The target is the secretion system C-terminal sorting domain-containing protein of Phaeodactylibacter xiamenensis, or possibly one domain of it.

Target sequence: MNCFHQDDMVEWQLGDCMLTNTKTEEVPAEAITCYPNPATDALFLFTTRDHLIDRVAIFNLGGRPIAETILQGGQPLSVRELSKGIYAVTVIFEDGAVGRTKFVKQ

The site is a face of beta strands bordered by loops and a short helix. Our binder, a 74-residue miniprotein, meets it with its first and third helices.

Starting binder: PSDAELDRIALEAFELVIEERQGKPPSDEEIDLMADQKQEEYGLSDKDKAKVKRIFTRNAKNFRAYLAALRASQ

A model of the two together, with the target as the first chain:
């Protein structure tokens, strides 16, 4: 695992790595997917993690929050009211890990 | 295969099975067969097969809860 060479970071790389590594666990993109995708009314989040999902936030591509919800055990995530388009989803697990995925609304 | 590859293999396989079953989760017996099939297809170790099977089992349980919640909301 490497610290970023990202432009907005300075560098002492060790300091930035420690901040990002010691607090936030990032879930790999392969570990979460939306179903169905495309979605029309509601969707489910498949995950490879053993931890429960605590909450979910949906954003449009401009990064503006569209919906935020506490998602407990198996509850559907309603997307019926969203206009057609691509949406980003941030998933927060009960252990504090954060994952991100996307879906297409039709 | 790496952990990320196992994740991808597991979720892709599960999604395809849900599609083949017209939106219904696999049974425990079908999950056993799915895990065996992925072990054979990708040459998975017994440890990696067990991980994939655990992913299938947990997602099937959670998907059943999701379907029940959808039905109750109608």
């Amino acid at each position: 695992m490497n610290c970023f060479h990202q432009d907005d970071m300075v560098e002492w790389q060790l300091g930035d790595c420690m901040l990002t590594n010691t607090k936030t666990e990032e879930v790999p993109a392969e570990a979460i997917t939306c179903y169905p995708n495309p979605a029309t009314d509601a969707l489910f989040l498949f995950t490879t993690r053993d931890h429960l999902i605590d909450r979910v936030a949906i954003f449009n591509l401009g990064g503006r929050p569209i919906a935020e919800t506490i998602l407990q055990g198996g509850q559907p995530l309603s997307v019926r009211e969203l206009s057609k388009g691509i949406y980003a989803v941030t998933v927060i697990f009960e252990d504090g890990a954060v994952g991100r995925t996307k879906f297409v609304k039709q | 295969p790496s952990d990320a590859e196992l994740d991808r293999i597991a979720l892709e396989a599960f999604e395809l099975v849900i599609e083949e079953r017209q939106g219904k989760p696999p049974s425990d017996e079908e999950i056993d067969l799915m895990a065996d099939q992925k072990q054979e297809e990708y040459g998975l170790s017994d440890k990696d097969k067990a991980k994939v099977k655990r992913i299938f089992t947990r997602n099937a349980k959670n998907f059943r809860a999701y379907l029940a919640a959808l039905r109750a909301s109608q």

Every structure here is computed, and every verdict on binding is a model's prediction, not a measurement. Each round mutates the parent, the best design so far. Residues belong to the binder unless identified as the target's.

## Round 1: positions 11 and 59

Leu11 nestles among the target's Ala31, Ile32, Thr33, Phe46, Thr47 and Thr48, while Asn59 hydrogen-bonds to that Thr47's backbone. With leucine 11 to phenylalanine and asparagine 59 to arginine, does predicted binding go up, go down or stay flat?

Down, steeply. The model cannot place the variant reliably. Both replacements are larger, so crowding is plausible, and arginine may also forfeit the hydrogen bond.

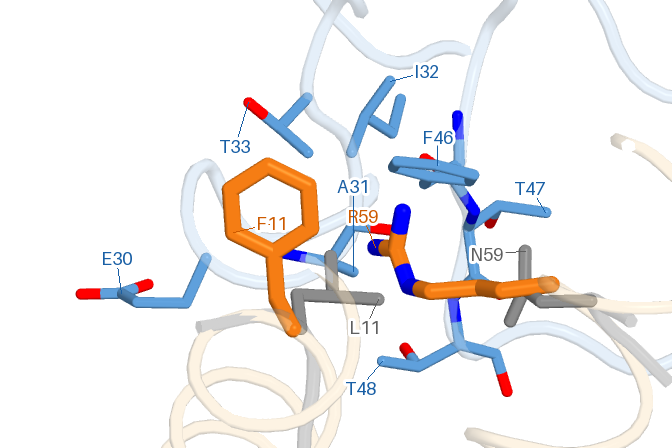
Phe11 and Arg59 overlaid on the parent's pose near target Thr33, Phe46 and Thr47, with old side chains gray, new ones orange and target residues blue. Throughout, dashed lines are the polar contacts of just the one model drawn; the description keeps to bonds found in a majority of the models.

## Round 2: positions 8, 11 and 55

Arg8 rests against the target's Glu30, and Leu11 and Ile55 share its Thr48. What do arginine 8 to tyrosine, leucine 11 to isoleucine and isoleucine 55 to phenylalanine do to predicted affinity?

They lower it sharply, leaving no trustworthy pose. Isoleucine branches closer to the backbone than leucine and may fit differently, though either new ring could be responsible.

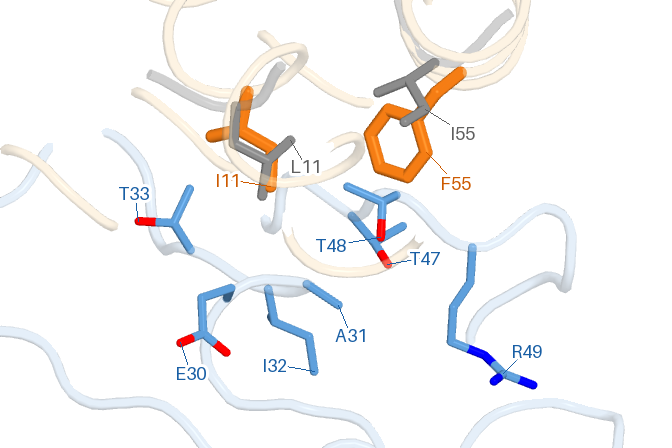
Ile11 and Phe55 overlaid on the parent's pose near target Ile32, Thr47 and Thr48.

## Round 3: positions 7, 28 and 58

Asp7 hydrogen-bonds to the target's Thr48, Arg58 forms a salt bridge with its Asp50, and Asp28, on the second helix, has no lasting target contact. What do aspartate 7 to threonine, aspartate 28 to glutamate and arginine 58 to lysine do to modelled binding?

They weaken it greatly, and no dependable pose emerges. Disturbing two polar attachments together may be too costly.

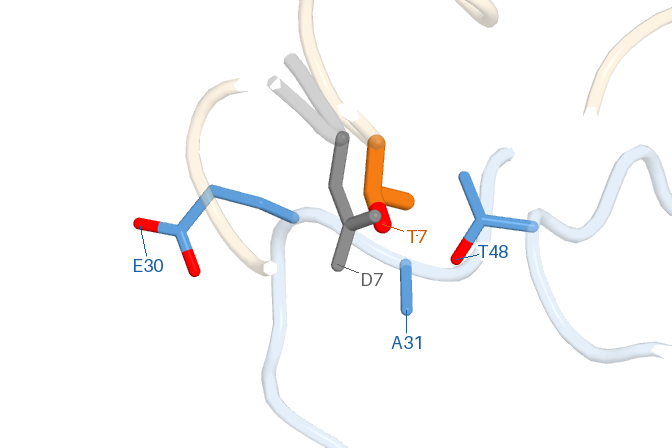
Thr7 overlaid on the parent's pose near target Glu30, Ala31 and Thr48.

## Round 4: positions 51, 62 and 65

On the third helix, Lys51 has no regular target partner, Asn62 touches the target's Phe44, and Ala65 grazes its Gly74. Are lysine 51 to arginine, asparagine 62 to glutamate and alanine 65 to isoleucine favourable or unfavourable for predicted binding?

Favourable, and all three enter the parent. Glu62 keeps the target's Phe44 and adds Gly73, Ile65 settles on its Gly74, and Arg51 stays unengaged. Glycine leaves backbone exposed, which the larger side chains probably cover better.

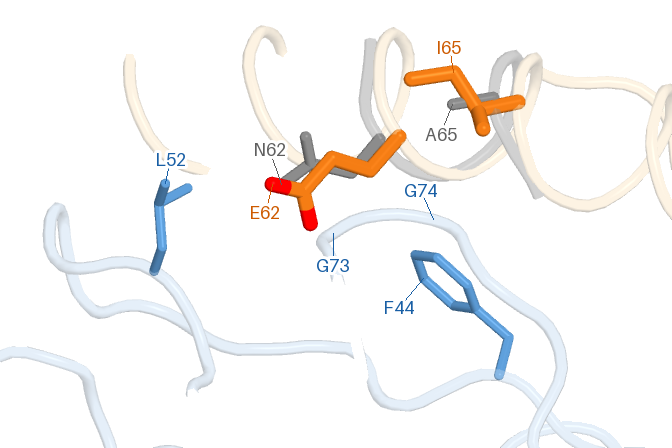
Glu62 and Ile65 beside target Phe44, Gly73 and Gly74.

## Round 5: positions 11 and 19

Leu11 lies against the target's Ile32 and Phe46, while Glu19 brushes its Tyr35. Should we expect leucine 11 to lysine with glutamate 19 to methionine to be a downgrade?

Yes, a severe one, with no reliable placement. Burying lysine's charge is the likelier problem, although methionine is not tested alone.

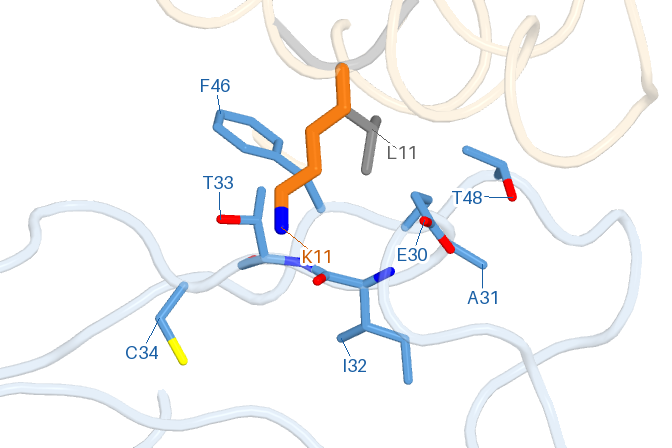
Lys11 overlaid on the parent's pose near target Ile32, Thr33 and Phe46.

## Round 6: positions 4, 55 and 58

Ala4 skims the target's Glu30, Ile55 touches its Thr48, and Arg58 now hydrogen-bonds to its Arg49 backbone. Where do alanine 4 to histidine, isoleucine 55 to leucine and arginine 58 to histidine send predicted binding?

Far down. His4 and Leu55 keep the old contacts, but His58 merely rests on the target's Asp50. Asp7 also loses its hydrogen bond, suggesting that the polar grip on this end has loosened.

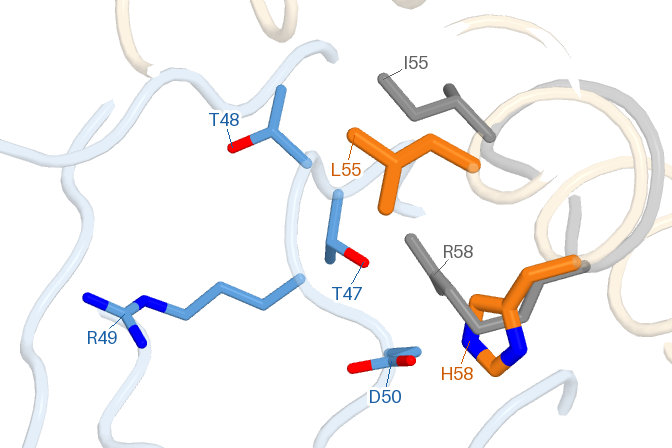
His58 and Leu55 beside target Thr48, Arg49 and Asp50.

## Round 7: positions 15 and 55

Glu15 lies across the target's Tyr35 and Phe46, and Ile55 meets its Thr48. What do glutamate 15 to arginine and isoleucine 55 to valine do to computed affinity?

They lower it a great deal. Val55 retains its partner, but Arg15 leaves the target's Tyr35 and scarcely reaches Phe46. Uncovering those rings may outweigh a new hydrogen bond from Arg58 to the target's Thr48 backbone.

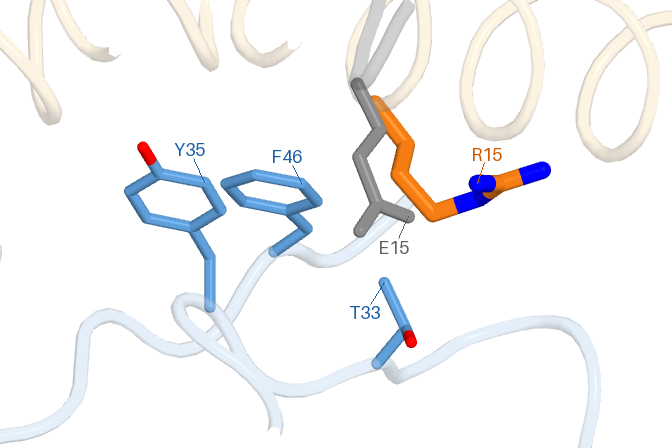
Arg15 beside target Thr33, Tyr35 and Phe46.

## Round 8: positions 11 and 58

Leu11 sits on the target's strands, and Arg58 bonds to its Arg49 backbone. What do leucine 11 to asparagine and arginine 58 to glutamine do to predicted binding?

They weaken it drastically, and the pose becomes uncertain. Asparagine is close to leucine in size but polar, so it may resent burial. Glutamine also removes a positive charge near the target's Asp50.

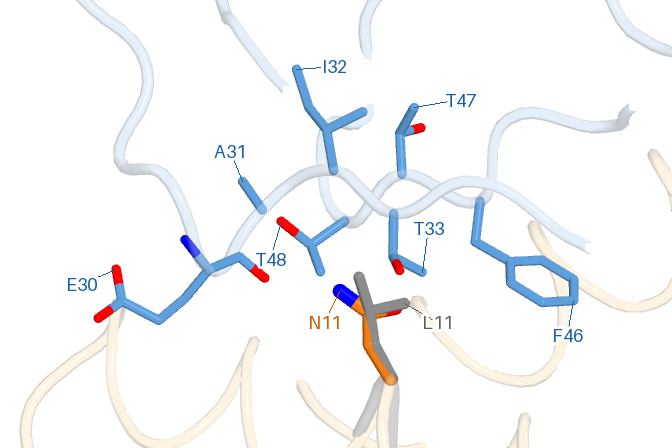
Asn11 overlaid on the parent's pose near target Ile32, Phe46 and Thr48.

## Round 9: positions 19 and 66

Glu19 is at the fringe of the target's Tyr35. Tyr66 touches the target's Leu43, Phe44 and Pro76, and their backbones meet in a hydrogen bond at its Gly74. Does the model favour glutamate 19 to alanine with tyrosine 66 to methionine?

It looks neutral, so the parent stays. Ala19 remains peripheral. Met66 gives up the hydrogen bond but spreads over the target's Phe44, Phe46, Gly74, Gln75 and Pro76, so its flexible, nonpolar chain may make up the loss.

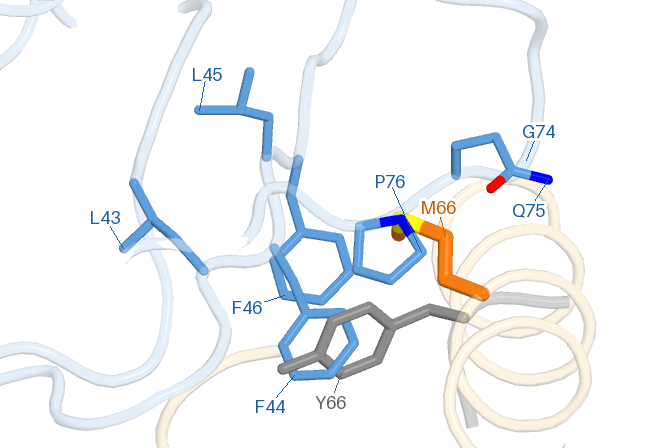
Met66 beside target Phe44, Phe46, Gly74 and Pro76.

## Round 10: positions 15 and 18

Glu15 and Ile18 both lean on the target's Tyr35. Is glutamate 15 to tyrosine with isoleucine 18 to lysine a predicted downgrade?

Yes, a large one, without a credible pose. Tyrosine may be too bulky here, or lysine a poor substitute for a hydrocarbon against the ring.

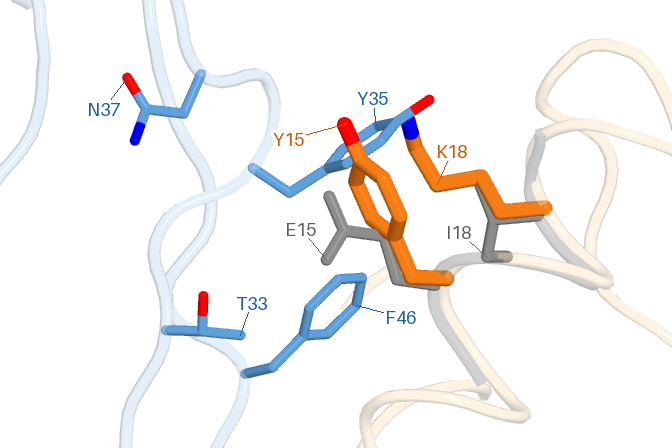
Tyr15 and Lys18 overlaid on the parent's pose near target Tyr35 and Phe46.

## Round 11: positions 11 and 66

Leu11 contacts the target's Ile32 and Phe46, and Tyr66 its Phe44 and Pro76. With leucine 11 to tyrosine and tyrosine 66 to phenylalanine, is modelled binding up, down or flat?

Down heavily, with no convincing placement. Position 66 loses only a hydroxyl, so suspicion falls on the ring at 11, echoing round 1.

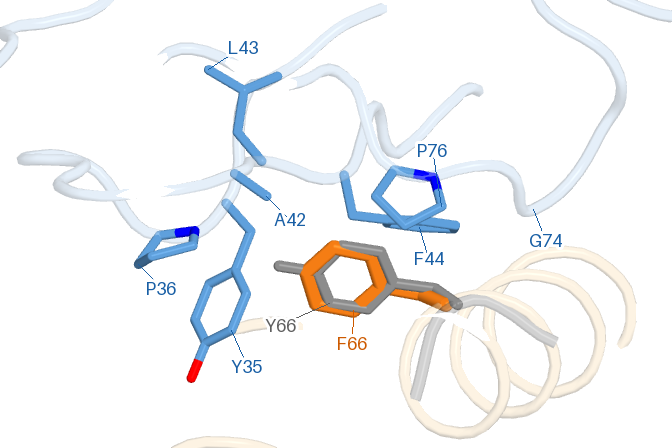
Phe66 overlaid on the parent's pose near target Leu43, Phe44 and Pro76.

## Round 12: positions 63 and 66

Phe63 touches the target's Tyr35 and Phe44, and Tyr66 shares that Phe44. What do phenylalanine 63 to leucine and tyrosine 66 to leucine do to expected affinity?

They reduce it severely, and the pose is unreliable. Round 9 suggests that 66 can do without a ring, so the cause may be losing Phe63, or leucine's shorter reach than methionine's.

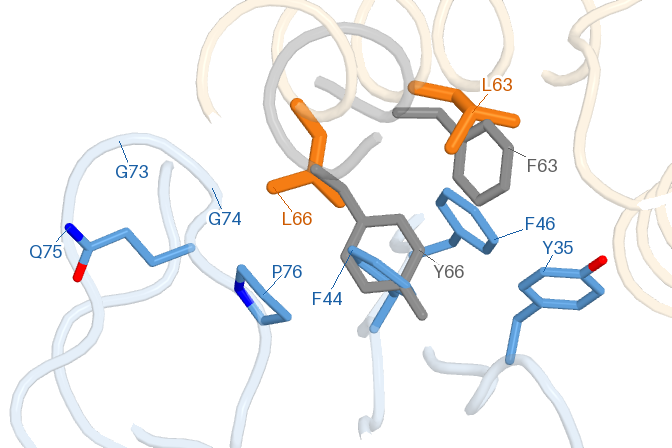
Leu66 and Leu63 beside target Tyr35, Phe44 and Pro76.

## Round 13: positions 4 and 56

Ala4 only just meets the target's Glu30, and Phe56 makes no consistent target contact. What do alanine 4 to leucine and phenylalanine 56 to tryptophan do to predicted binding?

They strengthen it, and both are carried forward. Leu4 reaches the target's Pro28, a natural nonpolar partner, and Asp7 regains a touch on its Ala31. Trp56 stays off the target, so the contacts cannot explain any share it has in the gain.

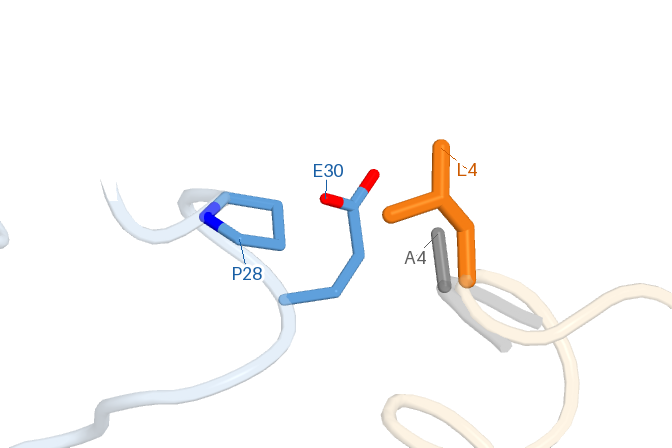
Leu4 beside target Pro28 and Glu30.

## Round 14: positions 8 and 14

Arg8 lies against the target's Glu30, and Phe14 against its Phe46. Are arginine 8 to proline and phenylalanine 14 to tyrosine favourable in the model?

They are strongly unfavourable. Tyr14 keeps its partner, but Pro8 disengages, the binder shifts, and Asp7 and Leu11 leave the target's Ala31. Proline cannot donate a backbone hydrogen bond and probably distorts the first helix.

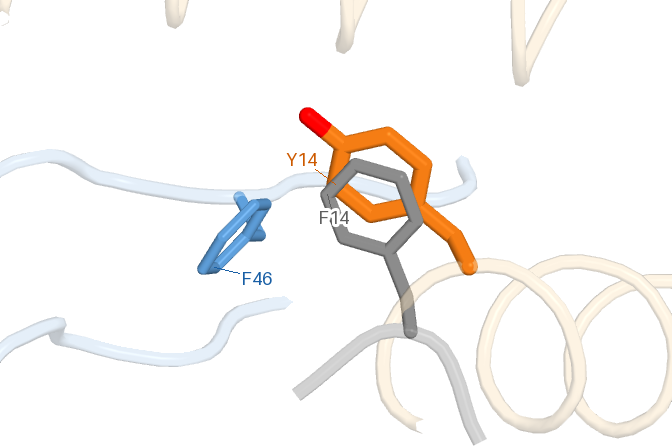
Tyr14 beside target Phe46.

## Round 15: positions 54 and 58

Arg54 grazes the target's Asp50, and Arg58 now rests on it. Would arginine 54 to lysine with arginine 58 to lysine be a predicted downgrade?

No, essentially a lateral move, and the parent stands. Lys58 keeps only faint contacts, but Lys54 and Arg51 both form salt bridges with the target's Asp50. Neighbouring positive charges seem able to share this job.

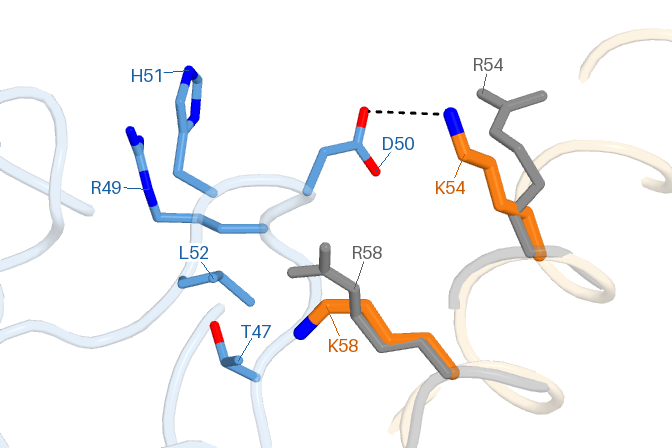
Lys58 and Lys54 beside target Arg49, Asp50 and His51.

## Round 16: positions 7 and 58

Asp7 touches the target's Glu30 and Ala31 and hydrogen-bonds to its Thr48, while Arg58 meets its Asp50. Which way do aspartate 7 to threonine and arginine 58 to lysine move predicted binding?

Plainly down. Lys58 gains a hydrogen bond to the target's Thr47, but Thr7 loses the one to Thr48, and Leu11 and Phe63 each shed some packing. Round 15 tolerates Lys58, which points toward threonine, although Lys54 may have compensated there.

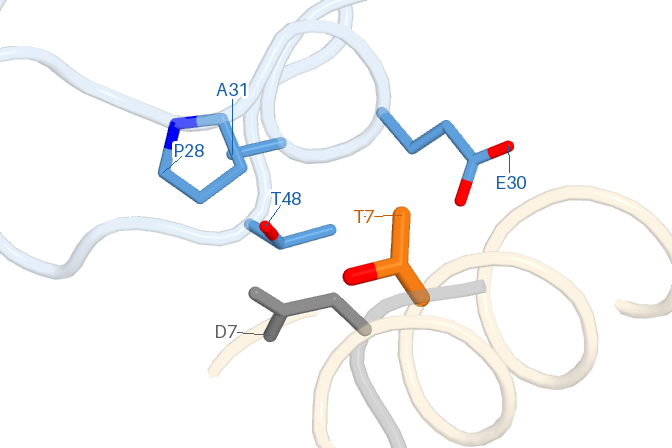
Thr7 beside target Glu30, Ala31 and Thr48.

## Round 17: positions 14 and 15

Phe14 touches the target's Phe46, and Glu15 its Tyr35. What do phenylalanine 14 to isoleucine and glutamate 15 to valine do to computed affinity?

They raise it, and both are kept. Ile14 holds the target's Phe46, Val15 spans its Tyr35 and Phe46, and Glu19 now settles against that Tyr35. Compact hydrocarbons may let the helix sit more snugly on the rings, consistent with the poor showing of arginine and tyrosine at 15.

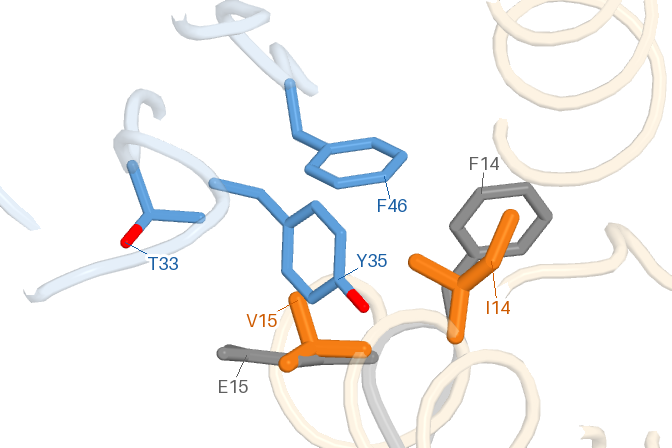
Val15 and Ile14 beside target Thr33, Tyr35 and Phe46.

## What does this target want?

The best design combines the mutations of rounds 4, 13 and 17. It has a confidently modelled interface and is predicted to bind far better than the start.

Final binder: PSDLELDRIALEAIVLVIEERQGKPPSDEEIDLMADQKQEEYGLSDKDKARVKRIWTRNAKEFRIYLAALRASQ

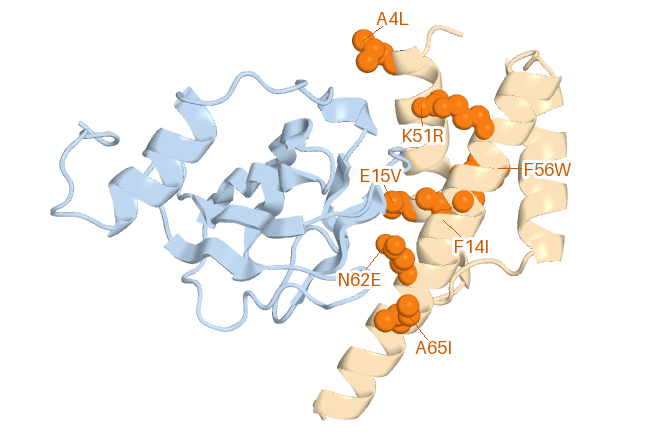
The whole final complex, target pale blue and binder pale orange, with side chains that differ from the start as orange spheres.

Mutations always come in groups here, so each preference is an inference. The predictions favour a nonpolar centre over the target's Tyr35, Phe44 and Phe46: compact Ile14, Val15 and Ile18, the ring of Phe63, and tyrosine or perhaps methionine at 66. They favour keeping Leu11 and Ile55, since every variant replacing either fares far worse.

Around that centre, they favour Asp7 and Asn59 hydrogen-bonding to the target's Thr48 and Thr47, and positive charge, from Arg58 or its neighbours, near its Asp50. At the edges, they favour longer side chains that reach the target's loops: Leu4 on its Pro28, Glu62 on its Gly73 and Ile65 on its Gly74. They argue against rings or polar groups at 11, bulky residues at 15, threonine at 7 and proline within the first helix.